# Mutational Analysis of a Minibinder Against a Phage Tail Completion Protein

The target is the tail completion protein of an uncultured Caudovirales phage.

Target sequence: MANLVTERNAIATALKAAGRVVFAYPAENITPPALVLVPGSPYLTPQVIGGANNRVNMRFDLTAIVNAADNQAALANLENLMLATFTALPSGCTVGAWSQPTVTQVGNSDMLISQVSIELATTTE

Starting binder sequence: MSKKEKIKREEERFEILEERMERDFKVALKQAREKGWSKKNIKIFKRLFKDFMKDMRKDHKEFLEEMFGPLS

In silico complex, binder last:
Amino acid sequence: MANLVTERNAIATALKAAGRVVFAYPAENITPPALVLVPGSPYLTPQVIGGANNRVNMRFDLTAIVNAADNQAALANLENLMLATFTALPSGCTVGAWSQPTVTQVGNSDMLISQVSIELATTTE
Amino acid sequence: MSKKEKIKREEERFEILEERMERDFKVALKQAREKGWSKKNIKIFKRLFKDFMKDMRKDHKEFLEEMFGPLS
């Protein structure tokens, strides 16, 4: 019955085919390429489907991170990571639009990042 | 920034996430009640959220240990 933990872990395991998966936004150096998988806001939304009052939508924010050292190569690297991510995600996931790529600093390194919302319907039982 | 200060910063970030998730879960409970979920299903929902938060805290500790080495 631990459906929430099982579902998150299944997503994380599948994503390892695309890159290194971490569960918190790094404050210090991280080795790119990396995927950050964090519960979204809201994380859980109750639903009623076909009279079943135990359906829950889970939402995650997924952030793709590559090194920004060469802007042209960095964008290609980010796009490849995003494609690998699409390929790796379980078929039950609903994938939103990736955000405009943005350069941000992680520790002493500039990173190119993009974020997408991932949704998955599951049950409490 | 010292190792100890970096660990404290990561712990503070995690606390902010926990607080947000708890606030969002209170809203989710209200929504479930409004949608007619039974008291039994509400109770199960609360337990699963509590178990998930416990698992998240465990994962965050493992993340800190991966990044900074064993915590004392």
């Amino acid at each position: 019955m631990a459906n929430l933990v099982t579902e998150r872990n299944a997503i994380a395991t599948a994503l390892k085919a695309a890159g290194r998966v971490v569960f918190a936004y790094p404050a210090e150096n991280i080795t790119p390429p990396a995927l950050v998988l964090v519960p979204g806001s809201p994380y859980l939304t109750p639903q009623v489907i076909g009279g079943a009052n135990n359906r829950v939508n889970m939402r995650f924010d997924l952030t793709a991170i590559v090194n920004a050292a060469d802007n042209q190569a960095a964008l290609a690297n980010l796009e490849n990571l995003m494609l690998a991510t699409f390929t790796a995600l379980p078929s039950g996931c609903t994938v939103g639009a990736w955000s405009q790529p943005t350069v941000t600093q992680v520790g002493n390194s500039d990173m190119l990042i993009s974020q997408v919302s991932i949704e998955l319907a599951t049950t409490t039982e | 920034m010292s190792k100890k200060e970096k660990i404290k910063r990561e712990e503070e970030r995690f606390e902010i996430l926990e607080e947000r998730m708890e606030r969002d879960f209170k809203v989710a409970l209200k929504q479930a009640r409004e949608k007619g979920w039974s008291k039994k299903n509400i109770k199960i929902f609360k337990r699963l959220f509590k178990d998930f938060m416990k698992d998240m805290r465990k994962d965050h500790k493992e993340f800190l240990e991966e990044m900074f080495g064993p915590l004392s």

Every structure and binding outcome described here is computed rather than measured.

## 1. Positions 48 and 58

With glutamine in place of Leu48 and arginine in place of Lys58, both in the binder's second helix, the candidate is a better predicted binder and becomes the incumbent. Gln48 still rests against target Leu4 and Thr124 but also hydrogen-bonds to their backbones, which leucine's side chain cannot do. Arg58 makes no lasting contact, so Gln48 is the likelier cause, though it is not isolated.

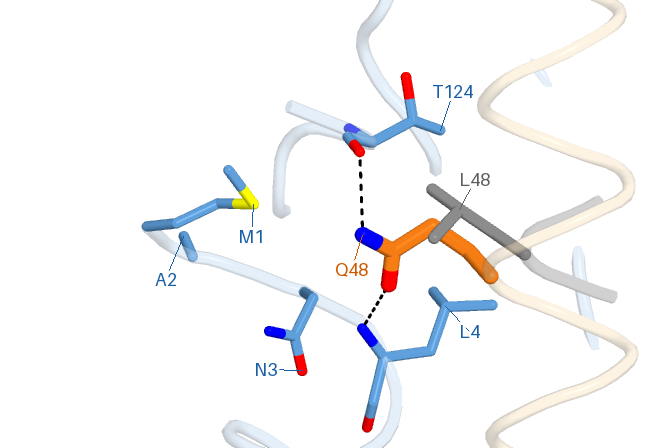
Glutamine (orange) in place of Leu48 (gray), with target Asn3, Leu4 and Thr124 (blue). Only one of the repeated predictions is pictured each time, with dashes for its possible hydrogen bonds; only those that persist from model to model count as bonds in the text.

## 2. Positions 24 and 44

Leucine in place of Asp24 and threonine in place of Ile44 are together predicted to be very harmful. On the binder's first helix, position 24 trades a hydrogen bond with target Ser41 for packing against Tyr43, while the smaller Thr44 loses target Glu125. Nonpolar contact may be a poor substitute for that bond.

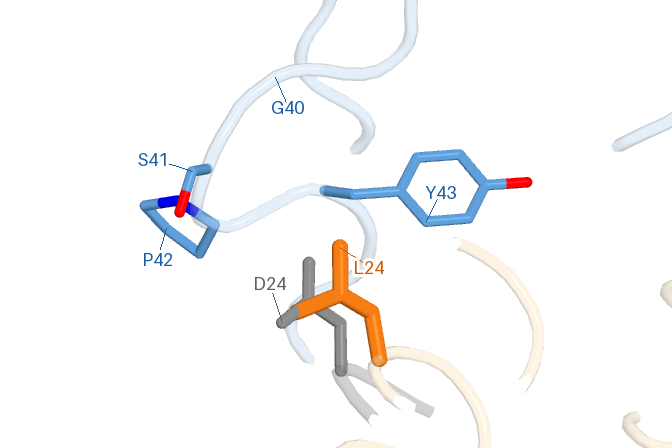
Leucine in place of Asp24, near target Ser41 and Tyr43.

## 3. Positions 32 and 37

Methionine in place of Ala32 and leucine in place of Trp37 give a poorer predicted binder. From the binder's loop, tryptophan covers target Pro46, Asn53 through Val56, and Thr124; leucine only grazes Asn54. Met32 reaches target Val56, apparently too little compensation.

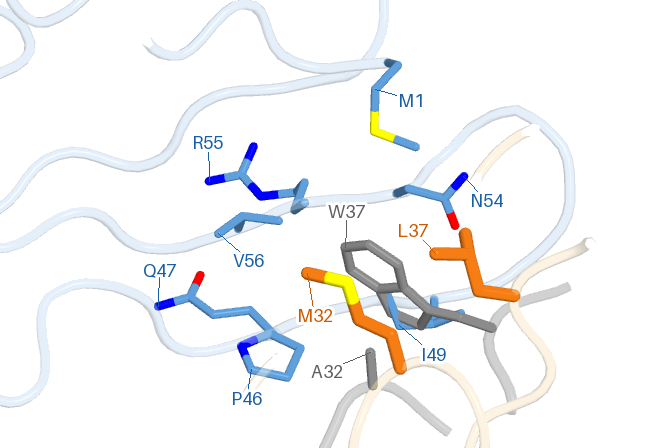
Leucine in place of Trp37 and methionine in place of Ala32, near target Pro46, Asn54 and Val56.

## 4. Positions 21 and 28

The candidate with lysine in place of Met21 and glutamate in place of Ala28 is a far poorer predicted binder. Both form hydrogen bonds to the target backbone, but packing against target Tyr43 and Pro46 disappears, as do binder Arg20's bonds to target Pro39 and Gly40. Partly burying two charges probably outweighs the new bonds.

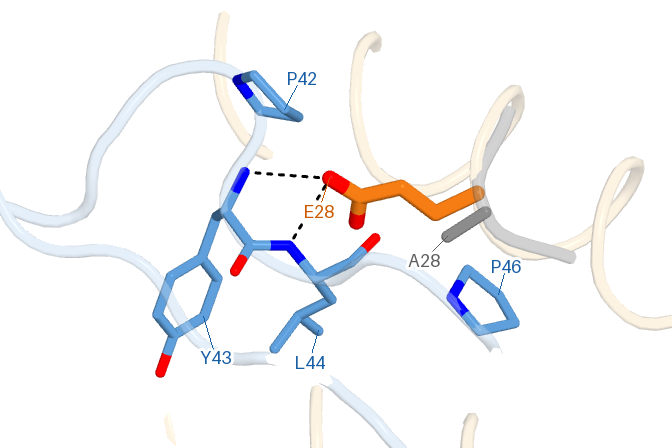
Glutamate in place of Ala28, near target Tyr43, Leu44 and Pro46.

## 5. Positions 21 and 24

Glutamine in place of Met21, with proline in place of Asp24, is predicted to do severe harm. Gln21 loses target Tyr43, Pro24 has no stable partner, and binder Arg20 releases target Pro39 through Ser41. Proline, lacking a backbone hydrogen-bond donor, may distort the helix.

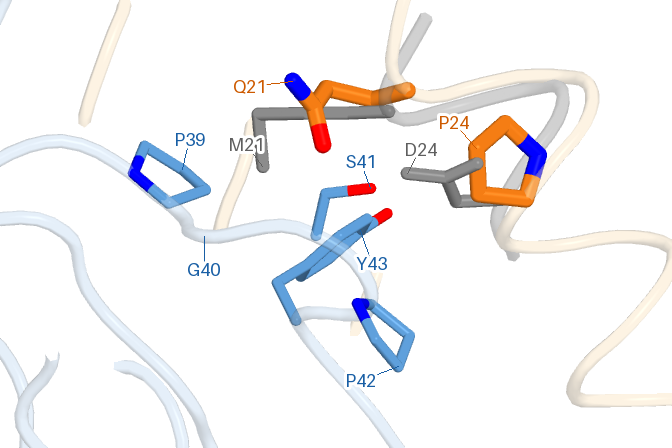
Glutamine in place of Met21 and proline in place of Asp24, near target Pro39 through Tyr43.

## 6. Positions 32 and 56

Valine in place of both Ala32 and Met56 makes a poorer predicted binder. Val32 keeps target Pro46, whereas Val56 retains target Arg8 but falls short of Pro39. Lost reach and valine's low helix propensity are plausible causes.

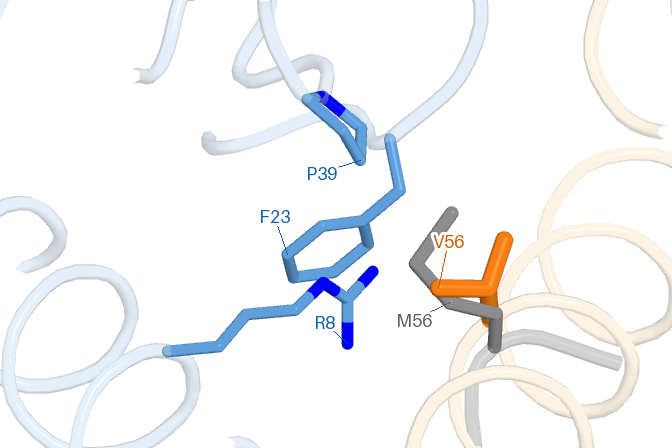
Valine in place of Met56, near target Arg8 and Pro39.

## 7. Positions 13 and 55

Glutamine in place of Arg13 and serine in place of Asp55 are predicted to be harmless, but are not kept. Salt bridges to target Glu28 and Arg8 vanish, while Gln13 bonds to the backbone of target Tyr25. Neither bridge appears essential.

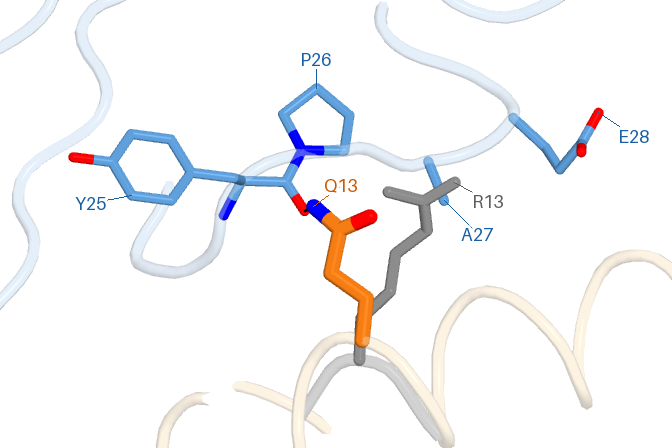
Glutamine in place of Arg13, near target Tyr25 through Glu28.

## 8. Positions 49 and 63

Histidine in place of Phe49 and glutamine in place of Phe63 are jointly predicted to be helpful, and both enter the incumbent. Phe49 only brushes the target, whereas His49 hydrogen-bonds to target Tyr43. Position 63 exchanges packing against target Val22 and Ala27 for a bond to Phe23's backbone. Either polar contact could explain the gain.

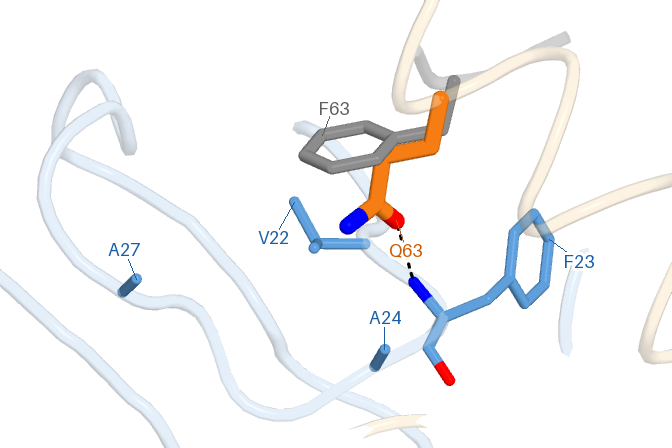
Glutamine in place of Phe63, near target Val22, Phe23 and Ala27.

## 9. Positions 28 and 37

With tyrosine in place of Ala28 and asparagine in place of Trp37, predicted binding is about unchanged, and the incumbent stays. Asn37 holds only target Asn54, now with a hydrogen bond, but Tyr28 spreads over target Leu44 through Pro46 and Val56. One aromatic ring may compensate for the other.

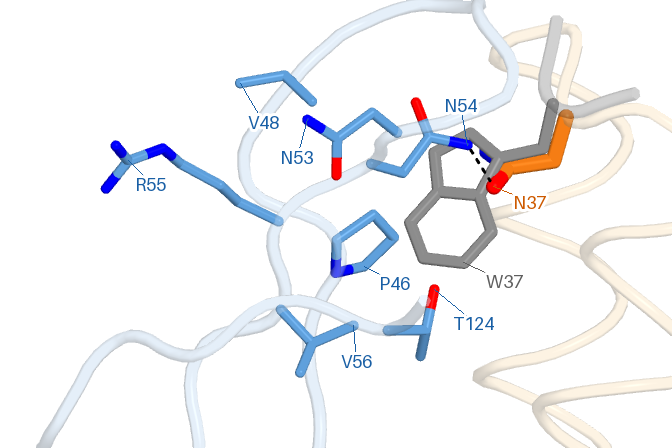
Asparagine in place of Trp37, near target Pro46, Asn54 and Val56.

## 10. Positions 40 and 44

Arginine in place of Lys40 and leucine in place of Ile44 are predicted to be neutral and are not retained. Arg40 forms a salt bridge with target Glu125, while the leucine largely withdraws from target Thr124 and Glu125. The effects may cancel.

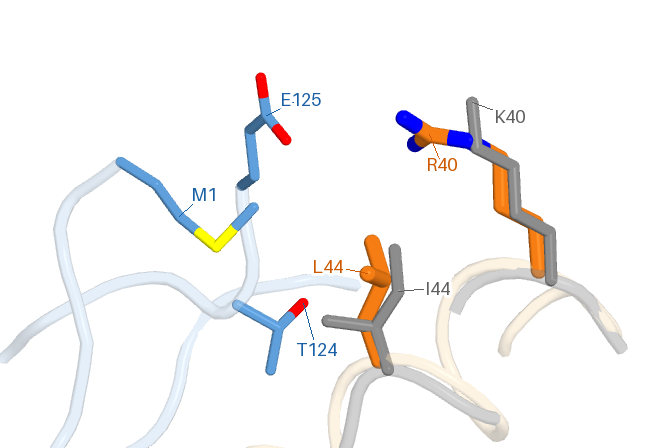
Leucine in place of Ile44 and arginine in place of Lys40, near target Thr124 and Glu125.

## 11. Positions 32 and 48

Arginine in place of Ala32 and methionine in place of Gln48 yield a much poorer predicted binder. Methionine preserves packing against target Leu4 and Thr124 but forfeits the bonds to their backbones, a likely cost. Arg32 still meets target Pro46, though its bulk may also matter.

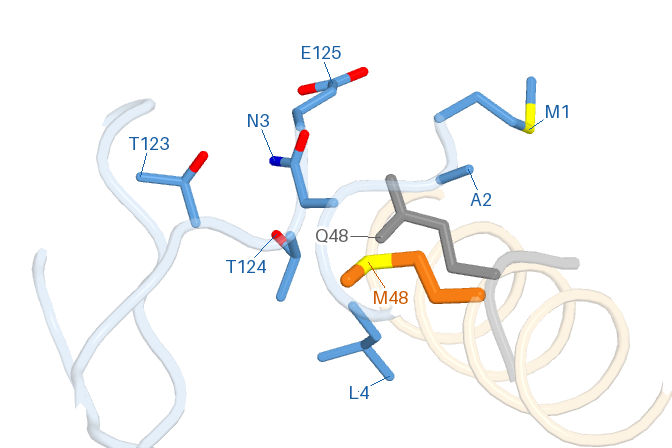
Methionine in place of Gln48, near target Leu4 and Thr124.

## 12. Positions 24 and 56

Glycine in place of Asp24, with lysine in place of Met56, is predicted to be very harmful. The original residues touch target Pro42, Arg8 and Pro39, but the candidate cannot be placed reliably, leaving no new contacts to interpret. A loosened helix or a buried charge is conceivable.

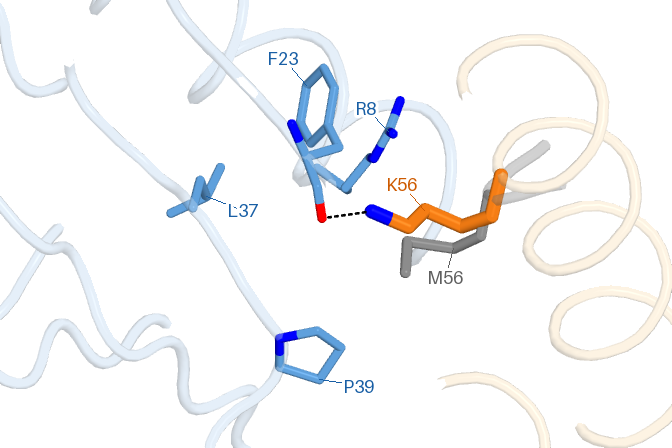
Lysine in place of Met56, near target Arg8 and Pro39.

## 13. Positions 41 and 51

Arginine in place of Asn41 and tyrosine in place of Asp51 produce a better predicted binder, the new incumbent. Arg41 lies against target Asn53 and Asn54, replacing a bond to Asn53's backbone, while Tyr51 scarcely meets the target. Far away, binder Glu10 gains a bond to target Tyr25. These contacts do not clearly explain the improvement.

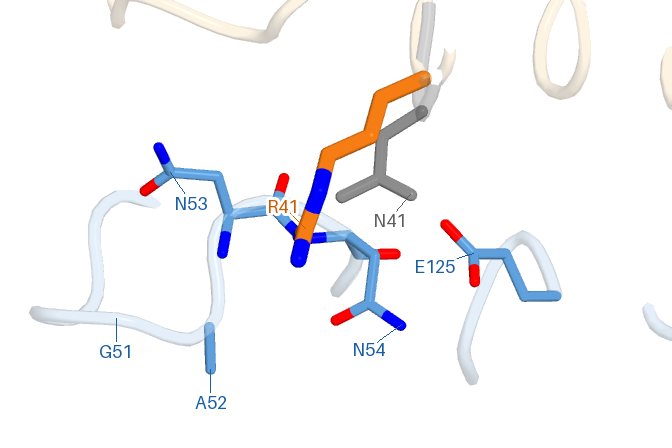
Arginine in place of Asn41, near target Asn53 and Asn54.

## 14. Positions 14 and 24

Carrying glutamate in place of Phe14 and valine in place of Asp24, this candidate is a far poorer predicted binder. Binder positions 14 and 10 both lose target Tyr25, and Val24 touches target Pro42 without bonding to Ser41. Either site could be responsible.

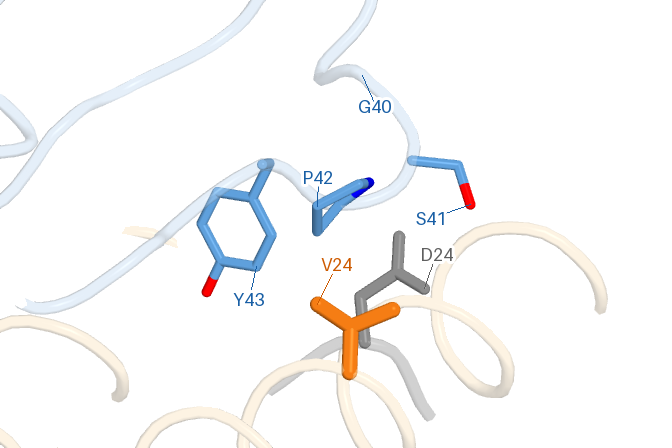
Valine in place of Asp24, near target Ser41 and Pro42.

## 15. Positions 51 and 63

Aspartate in place of both Tyr51 and Gln63 is predicted to be harmless, leaving the incumbent standing. Asp63 preserves glutamine's bond to the backbone of target Ala24, and position 51 remains peripheral. The tolerated reversal hints that Tyr51 contributes little.

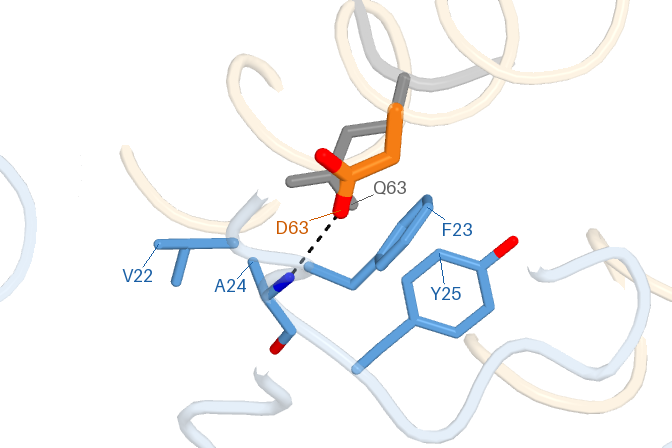
Aspartate in place of Gln63, near target Val22 through Tyr25.

## 16. Positions 59 and 60

Isoleucine in place of Asp59 and tryptophan in place of His60 give a comparable predicted binder, which is not adopted. Target Arg8 loses its salt bridges with binder Asp59 and Asp55, while tryptophan takes over histidine's contact with target Tyr25. These charge pairs seem dispensable.

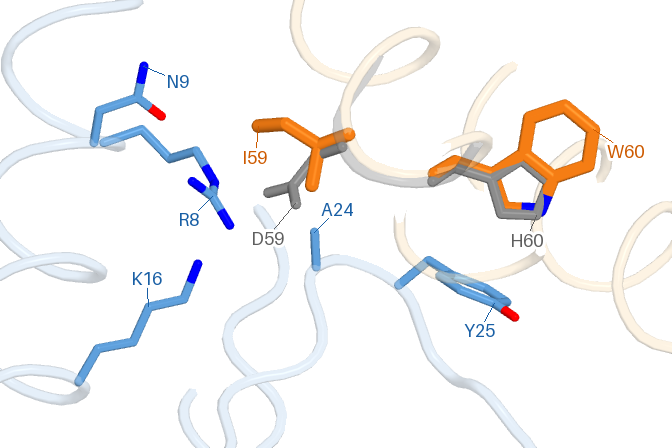
Isoleucine in place of Asp59 and tryptophan in place of His60, near target Arg8 and Tyr25.

## 17. Positions 13 and 52

Together, isoleucine in place of Arg13 and tyrosine in place of Phe52 are predicted to be harmful. Ile13 loses arginine's bond to the backbone of target Pro26, and unlike the earlier glutamine offers no replacement. Tyr52 keeps phenylalanine's largely nonpolar neighbours, among which its hydroxyl may be poorly accommodated.

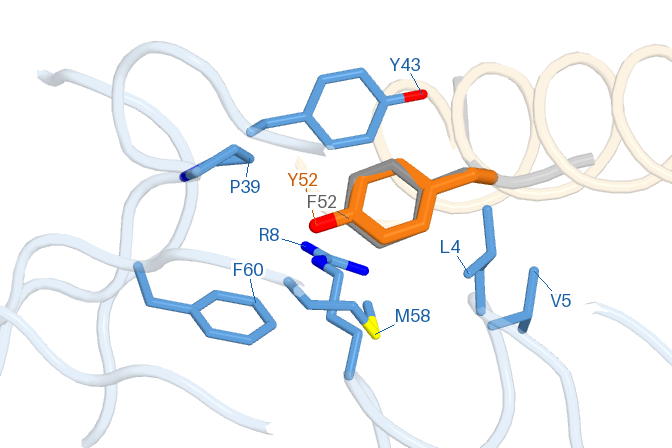
Tyrosine in place of Phe52, near target Leu4, Pro39, Tyr43 and Met58.

## 18. Positions 48 and 55

Leucine in place of Gln48 and phenylalanine in place of Asp55 make a poorer predicted binder. Leu48 gives up the backbone bonds to target Met1, Asn3, Leu4 and Thr124. Phe55 replaces polar links to target Arg8 and Asn9 with packing. Since serine is tolerated at 55, suspicion falls more on Leu48, although phenylalanine's bulk could contribute.

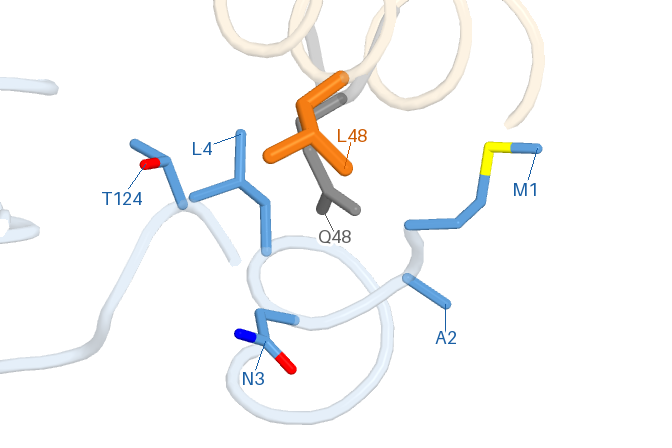
Leucine in place of Gln48, near target Met1 through Leu4 and Thr124.

## 19. Positions 63 and 67

Arginine in place of Gln63, with phenylalanine in place of Met67, is predicted to be harmful. Arg63 loses the backbone bonds to target Val22 and Ala24 and approaches another arginine, possibly causing repulsion. Phe67 keeps target Asn29 but not Phe23.

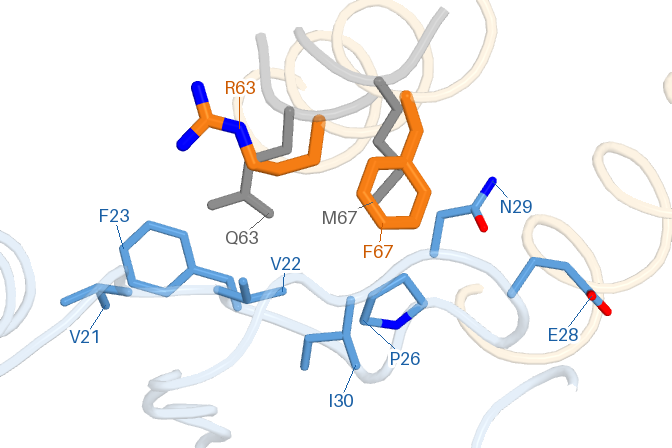
Arginine in place of Gln63 and phenylalanine in place of Met67, near target Val22, Phe23 and Asn29.

## What the target wants from a binder

The best design is candidate 13, a far better predicted binder than the start. Its accumulated mutations introduce Arg41, Gln48, His49, Tyr51, Arg58 and Gln63.

Final binder sequence: MSKKEKIKREEERFEILEERMERDFKVALKQAREKGWSKKRIKIFKRQHKYFMKDMRRDHKEQLEEMFGPLS

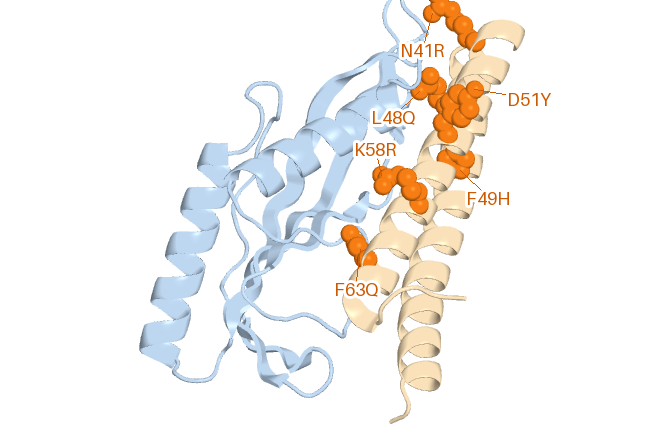
The final complex, with the target pale blue, the binder pale orange and side chains that differ from the start as orange spheres.

Because the mutations come in pairs, preferences at single positions are inferences. The predictions favor a nonpolar centre, with binder Met21, Phe52 and Met56 gathered around target Pro39. They also favor a large aromatic side chain over target Pro46 and Val56, supplied by binder Trp37 or perhaps by tyrosine at 28.

Around this packing, they favor well-placed hydrogen bonds: glutamine at binder position 48 bridging the two ends of the target chain, aspartate at 24 beside target Ser41, histidine at 49 against target Tyr43, and glutamine or aspartate at 63 along the backbone at target Ala24. Binder Arg20 bonds to target Pro39 and Gly40, and arginine at 41 appears to suit the target's Asn53 loop. Salt bridges from binder positions 13, 55 and 59 seem to matter less.

The predictions disfavor candidates that replace Asp24, make position 48 nonpolar, put polar or charged groups at 21, 52 or 56, shorten Met56, place arginine at 63, or remove Trp37 without covering its patch of the target.